Reviewing a three-helix minibinder against an archaeal aspartyl protease

Target, an aspartyl protease from an unclassified euryarchaeon (possibly one domain of it): MGIVHCNATLFSPDRSRSAAIELLVDTGSTLTWVPEEIATELGVRPSGIGEFQTGDGKTIHRPIGEAPLEVAGRRLTVPIAFARPEDARVLGVTAMEILTLVVDPVTRSLSATGRYLFLRLAA
Starting binder, 69 residues: RSAFEAFLEEIERRLERAAESNDAVRRFLARFFLRQIRRILEHIDELDDEDREQIQRLFRFIRRELFSQ

The predicted pose of the binder on its target:
Amino acid sequence: MGIVHCNATLFSPDRSRSAAIELLVDTGSTLTWVPEEIATELGVRPSGIGEFQTGDGKTIHRPIGEAPLEVAGRRLTVPIAFARPEDARVLGVTAMEILTLVVDPVTRSLSATGRYLFLRLAA
Amino acid sequence: RSAFEAFLEEIERRLERAAESNDAVRRFLARFFLRQIRRILEHIDELDDEDREQIQRLFRFIRRELFSQ
């Protein structure tokens, strides 16, 4: 699978404010990594600290939490990690499963599949 | 009790155990999905076949992600 980017919108917890971010689609990442300064400015608060291994094998610790994220016209609260400037900013597999997104390997783009279940229940 | 409901209740029990994991990311994800599965169970009679199929796909993924040891 080649390199795939997506445009995402991160929202404040009450969804009244938002910021656009570009994320690399990374099926090797469990969590979605969003810029810490943007999430903090939107009032997204961490709920814990996770331990992660970087691509070069170093162990790092980063805040983790949840925030509303919109990708490909679907918006739900997803688990996130708070990325420092040196970290990759990625859309991870858990968010892709929550938002029911798939990568089309031919067009190298994200598309939504199936029903938007959690929005119906979350309302 | 349906097979769908039994599947979800089994996942809920596993999530309850994982919610006490020593690994902070595993514990966090387990608690996140516990909230979701409990809401689904509260509304179980409102789900149609497409809802149930989509929920099954999600929680099979969660089982793989959190419990594949």

The site on the target is mixed. Its greasy parts include L31, F52, I64, P79, V93 and I98, while E66, E97, R115 and R120 bring charge. The binder covers it with helices 2 and 3. In the starting model, binder F28, L29, F32 and F33 lie along helix 2 against the target's strands and the V93-I98 helix, and binder R35 forms a salt bridge with target E66. Near the loop between the helices, binder D48, E50 and D51 pair with target R115. Farther along helix 3, binder L58 and F61 cover target E97 and its neighbors, and binder E65 hydrogen-bonds to target T30. Structures and binding effects here are all computed estimates, and only experiments could confirm them.

Step 1 makes L58->I/F61->W on binder helix 3. Predicted affinity is lower, so the start remains the running best. L58 packs against target E97 and F118, but I58 only grazes E97. W61 keeps F61's contacts with V93, T94 and E97, while the nearby E65 loses T30. The weaker packing at 58 may contribute, though the two mutations are not separated.

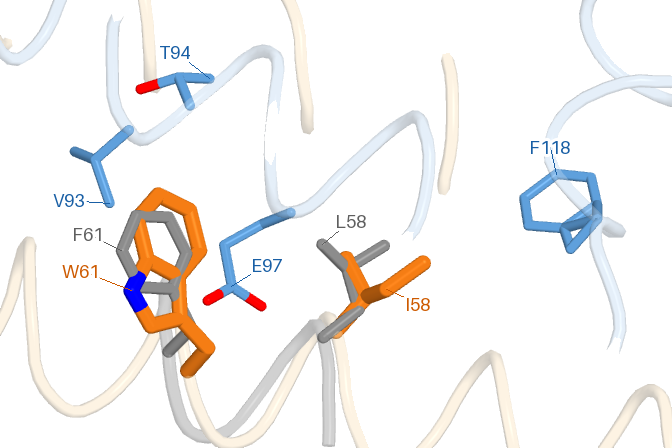
Close-up of L58->I and F61->W, with the old side chains gray, the new ones orange and target residues V93, T94, E97 and F118 blue. Throughout, dashed lines are the polar contacts of just the one model drawn; the description keeps to bonds found in a majority of the models.

Step 2 pairs L29->P, in helix 2, with D48->A, in the loop. Predicted binding is much weaker, and neither mutation is kept. L29 had packed on target L31 and P79, and D48 had paired with R115; the model places neither replacement reliably. Proline tends to disrupt helices and alanine has no charge to offer R115, so either change could plausibly hurt.

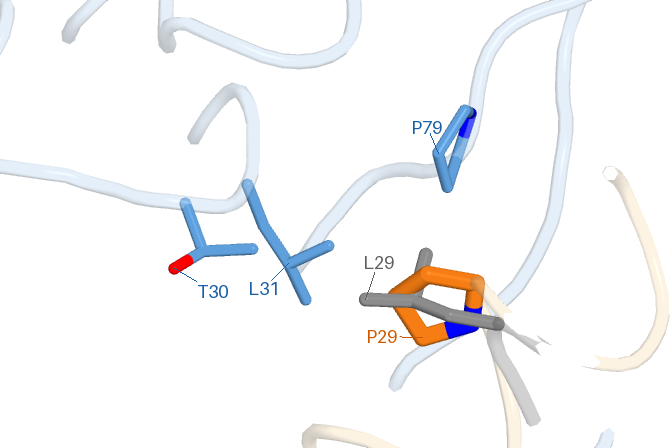
Close-up of L29->P beside target residues T30, L31 and P79.

Step 3 tests F28->Y/E50->W. The pair is strongly disfavored by the calculation and is dropped. Y28 keeps F28's packing on target I64, G65 and P79 and adds hydrogen bonds to G65 and E66. W50 still packs on R115 but cannot form E50's salt bridge. The lost charge pair is one possible cause; the extra bonds at 28 evidently do not make up the difference.

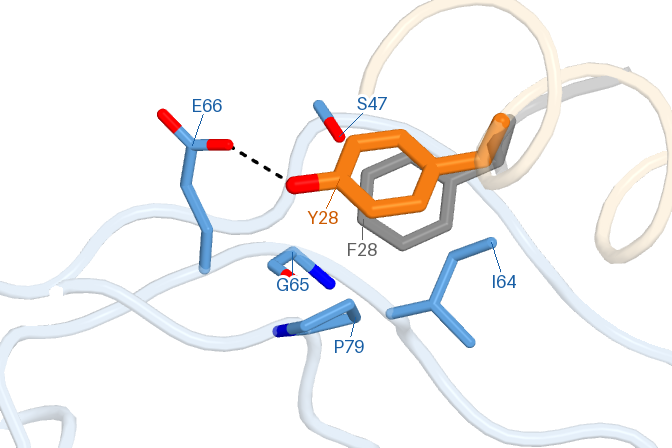
Close-up of F28->Y with target residues S47, I64, G65, E66 and P79.

Step 4 combines A6->E, in helix 1, with Q36->R, in helix 2. Predicted affinity rises, and this double mutant becomes the running best. Position 6 has no steady target contact before or after. Q36 had packed on target F118, whereas R36 only brushes T77, and R39 loses its contact with A122. The contacts therefore do not explain the gain, and it cannot be assigned to either mutation.

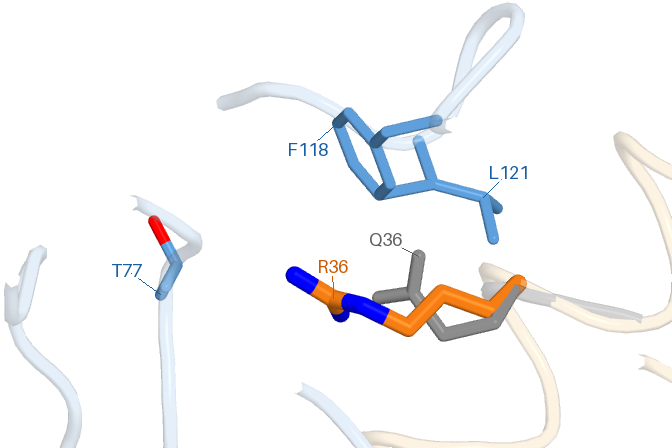
Close-up of Q36->R with target residues T77, F118 and L121.

Step 5 brings A24->S, in helix 2, and E65->K, in helix 3. Predicted binding is stronger, and both mutations are carried forward. A24 only skimmed target I49 and I64, while S24 hydrogen-bonds to the backbone of E51. K65 keeps the hydrogen bond to T30 and also packs against it. A small polar side chain at 24 probably suits the exposed strand backbone, but the pair shares the credit.

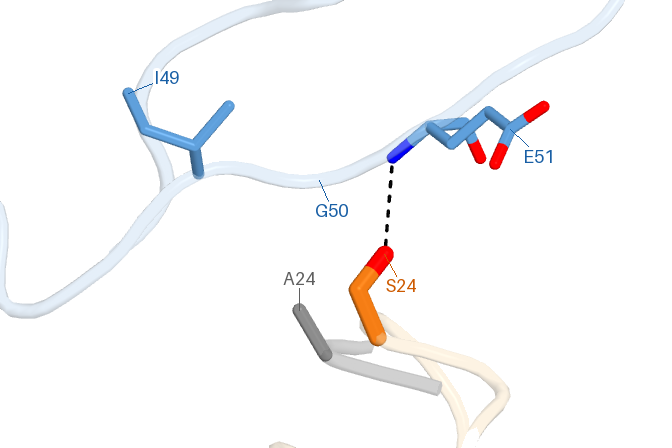
Close-up of A24->S with target residues I49, G50 and E51.

Step 6 changes two greasy positions with F33->V/L58->K. Predicted affinity falls sharply, leaving the running best as it was. F33 packs on target T94 and I98, and V33 holds no steady contact. K58 gives up L58's packing on I98 but gains hydrogen bonds to E97 and T100 and packing on F118. Valine is probably too small to fill the space at 33, though the lysine may also carry a cost.

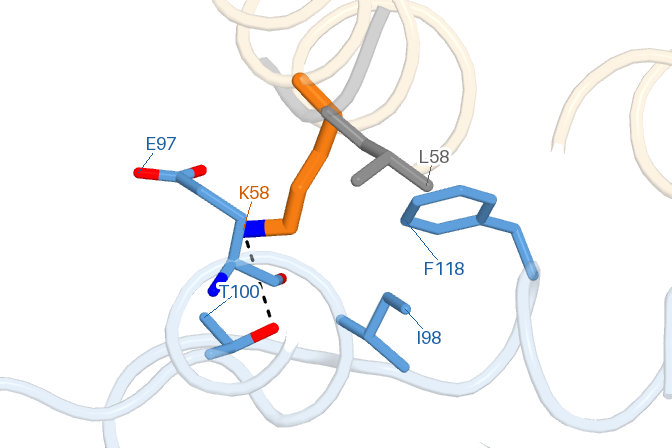
Close-up of L58->K with target residues E97, I98, T100 and F118.

Step 7 returns to helix 2 with F28->Y, now joined by R57->H in helix 3. Predicted binding is far weaker, and the running best stands. Y28 again hydrogen-bonds to target G65 and E66, but this time loses packing on P79. H57 gains a hydrogen bond to E97 where R57 had no steady contact. More polar contacts thus accompany a worse prediction; tyrosine's hydroxyl may be costly to bury in a largely greasy spot.

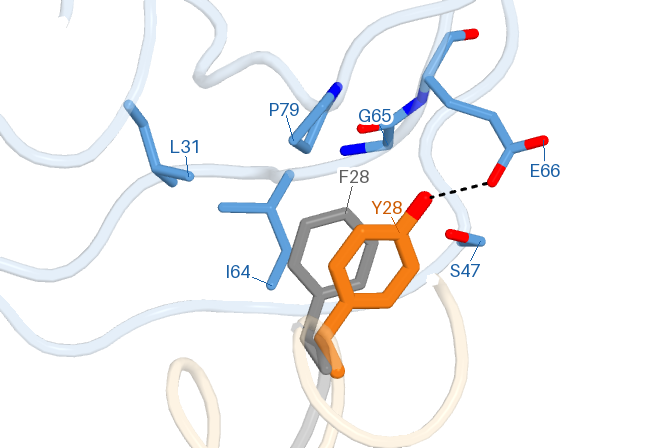
Close-up of F28->Y with target residues L31, S47, I64, G65, E66 and P79.

Step 8 substitutes S24->I/L29->V. The calculation disfavors the pair strongly, and neither is adopted. I24 loses the hydrogen bond to the backbone of target E51 and merely touches I49, G50 and I64. V29 loses L29's packing on L31 and P79, keeping only light contact with T30 and L31. Isoleucine cannot make serine's hydrogen bond and valine is shorter than leucine, so both may contribute.

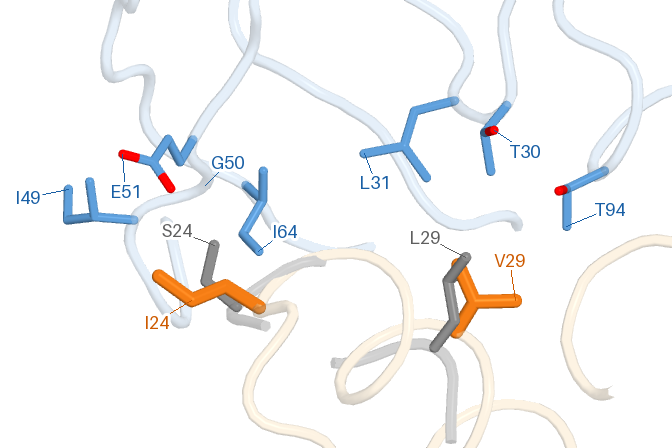
Close-up of S24->I and L29->V with target residues T30, L31, I49, G50, E51, I64 and T94.

Step 9 is L29->I/E46->A, both in helix 2. Predicted binding is reduced, and the running best does not change. I29 still packs on target L31 and P79 and adds T30, while position 46 grazes R120 before and after. The contact list gives no clear reason. Isoleucine's different branching may fit less well, but that is only a guess.

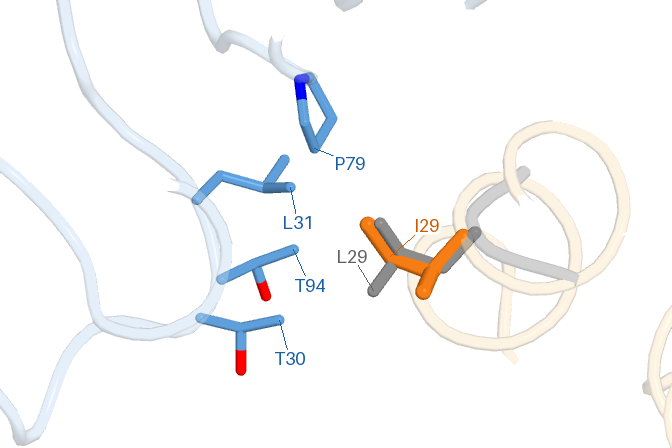
Close-up of L29->I with target residues T30, L31, P79 and T94.

Step 10 takes E50->Q and K65->L together on helix 3. Predicted binding is essentially unchanged, so the running best stays in place. Q50 exchanges the salt bridge with target R115 for a hydrogen bond and still packs there. L65 loses the hydrogen bond to T30 but keeps its packing. Retained contact at both positions may explain the tolerance, although opposing effects could also cancel.

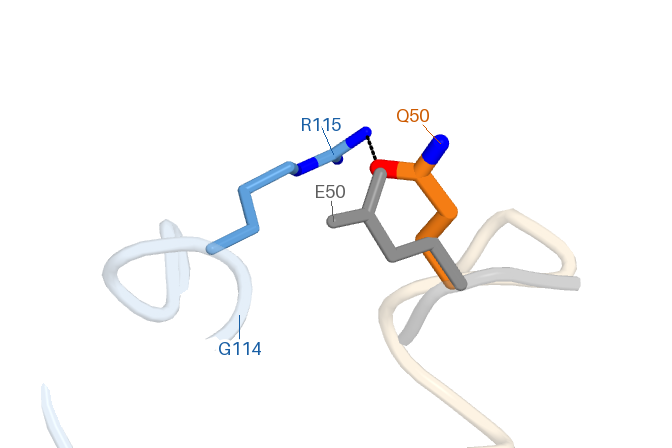
Close-up of E50->Q with target residues G114 and R115.

Step 11 alters two neighboring aromatics, F28->I/F32->W. Predicted affinity is lower, and the pair is set aside. I28 keeps target I64 and G65 and adds E66, but loses P79. W32 gives up V78, reaches L76 and F118, and hydrogen-bonds to the backbone of T77. New contacts do not rescue the prediction; the loss of an aromatic ring at 28 may matter.

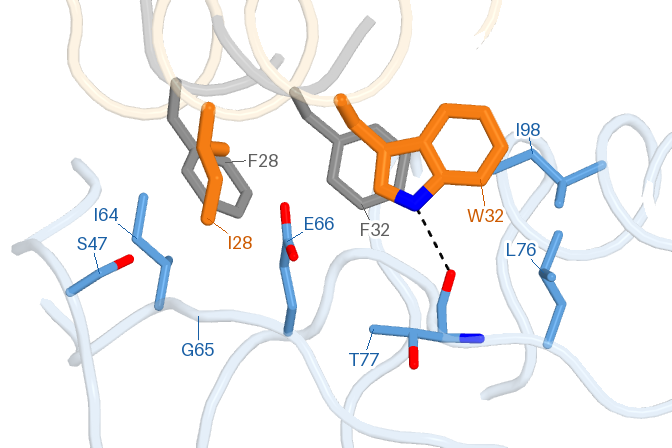
Close-up of F28->I and F32->W with target residues S47, I64, G65, E66, L76, T77 and I98.

Step 12 introduces L29->H/F61->L. Predicted binding is much weaker, and the running best holds. H29 still packs on target L31 and P79, while L61 keeps V93 and E97 but loses T94. Histidine's polarity may suit the greasy L31-P79 patch poorly, and leucine is smaller than phenylalanine at 61. The step cannot divide the penalty between them.

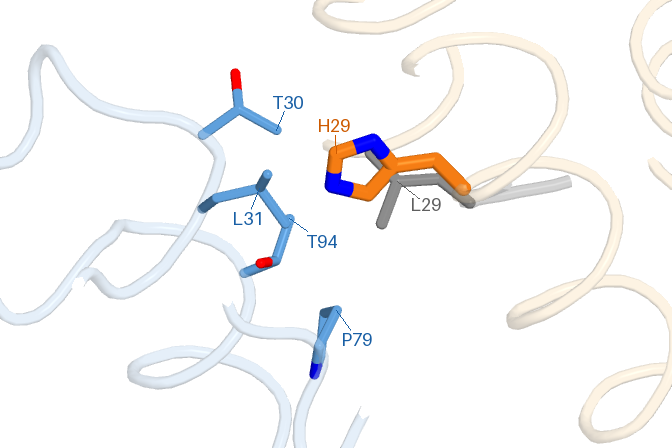
Close-up of L29->H with target residues T30, L31, P79 and T94.

Step 13 tries R35->L/L47->V. The calculation sees about the same affinity, and neither mutation is carried forward. L35 loses R35's salt bridge with target E66 and makes no steady contact; position 47 has none in either version. The predicted cost of losing this charge pair appears small, unless L47->V offsets it.

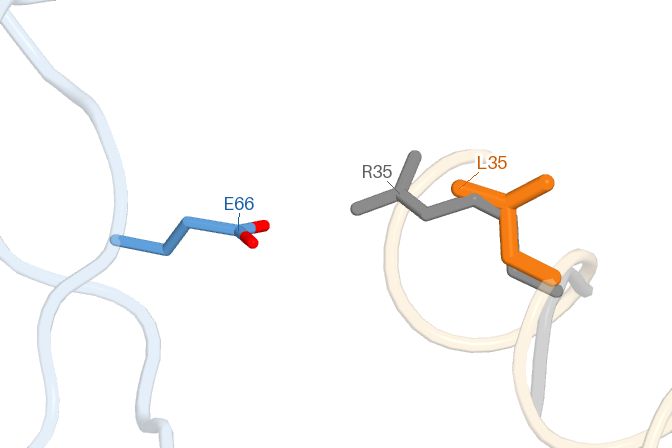
Close-up of R35->L with target residue E66.

Step 14 revisits the same positions with R35->D/L47->E. Predicted affinity falls, and the running best is retained. Neither new side chain makes a steady target contact, and the salt bridge to E66 is gone again. Elsewhere, F33 loses I98, and L58 loses E97 and I98. Placing a negative charge near acidic E66 is a likely source of repulsion, though E47 may also play a part.

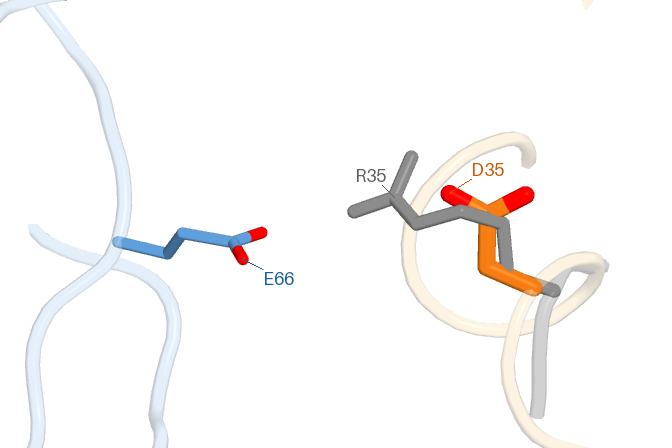
Close-up of R35->D with target residue E66.

Step 15 pairs F28->I with L29->I. Predicted binding is far weaker, so both are rejected. Each isoleucine loses contact with target P79: I28 keeps I64 and G65, while I29 holds T30 and L31. L58 also loses E97 and I98. Reduced greasy contact around P79 is a reasonable explanation.

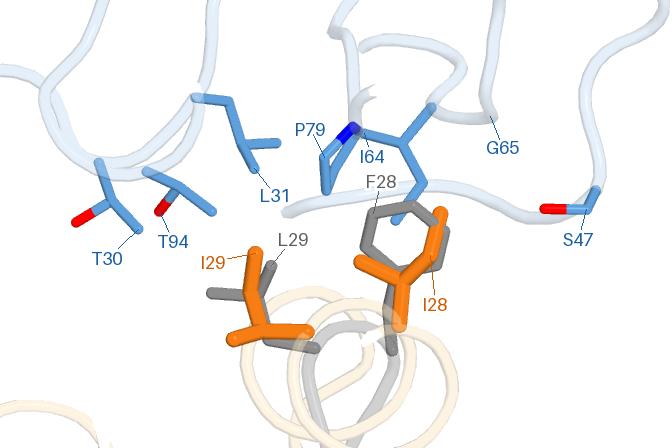
Close-up of F28->I and L29->I with target residues T30, L31, S47, I64, G65, P79 and T94.

Step 16 joins R39->N, in helix 2, to I62->V, in helix 3. Predicted binding is improved, and this version becomes the running best. N39 brushes target R120 and A123 just as R39 did, and position 62 makes no steady contact either way. Nearby, the backbone of E46 now hydrogen-bonds to R120, L47 packs on R120, and Q54 packs on G114. Removing a positive charge close to R120 may ease repulsion, but the pair is not separated.

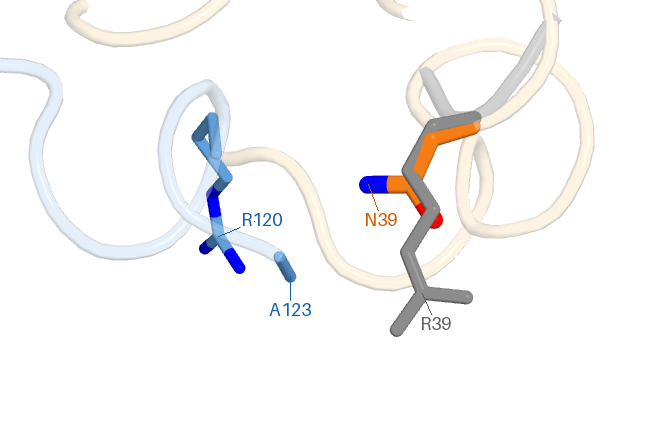
Close-up of R39->N with target residues R120 and A123.

Step 17 applies F28->I/I55->E. Predicted affinity is lower, and the running best is kept. I28 retains only I64, losing target G65 and P79. E55 still packs on L117, but S24 loses its hydrogen bond to E51, L47 loses R120, and L58 loses L121. The smaller, non-aromatic side chain at 28 probably contributes, while the new charge at 55 remains a possible second cause.

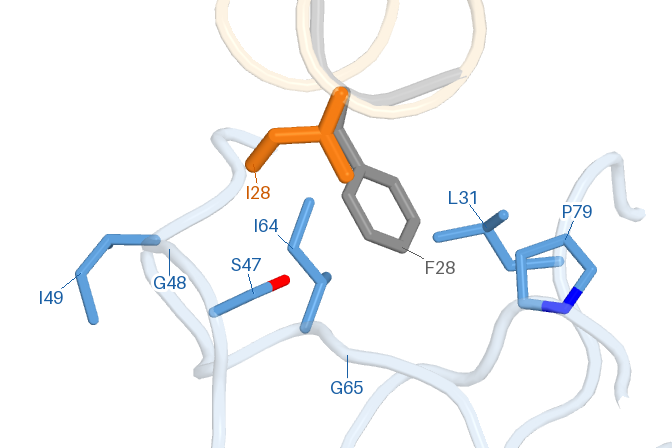
Close-up of F28->I with target residues L31, G48, S47, I49, I64, G65 and P79.

The best design is therefore the one from step 16, carrying A6->E/A24->S/Q36->R/R39->N/I62->V/E65->K. Its predicted affinity is much higher than the start's, and its interface is modelled with confidence. In this model R36 joins R35 in a salt bridge with target E66, and S24 hydrogen-bonds to the backbone of both I49 and E51.

Best design: RSAFEEFLEEIERRLERAAESNDSVRRFLARFFLRRIRNILEHIDELDDEDREQIQRLFRFVRRKLFSQ

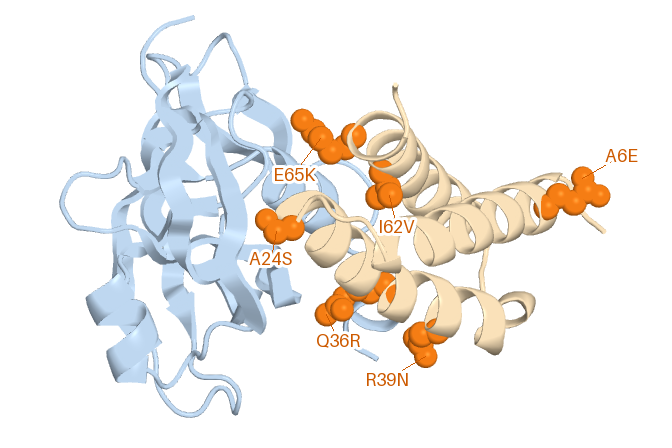
The whole complex, with the target pale blue, the binder pale orange and the side chains that differ from the start shown as orange spheres.

For this target, the predictions favor a greasy core on binder helix 2. Phenylalanine at 28, facing I64, G65 and P79, and leucine at 29, facing L31 and P79, are the best-supported choices: every replacement tried lowers predicted affinity, though always alongside another mutation. Added hydrogen bonds do not rescue tyrosine at 28. Phenylalanine at 32, 33 and 61 and leucine at 58 also look worth keeping, on thinner evidence. Small, polar serine at 24 suits the strand backbone near E51, and lysine at 65 works beside T30, although leucine is tolerated there in a paired test. Around the edge, charge should complement the target. Arginine at 35 and 36 suits E66; leucine at 35 appears tolerable, but aspartate is best avoided. Acidic D48, E50 and D51 match R115, with glutamine at 50 a plausible substitute and tryptophan a riskier one. Near R120, asparagine at 39 is preferred to arginine, with I62->V sharing the credit. Above all, the predictions advise against proline within helix 2 and against trading its greasy packing for extra polar contacts.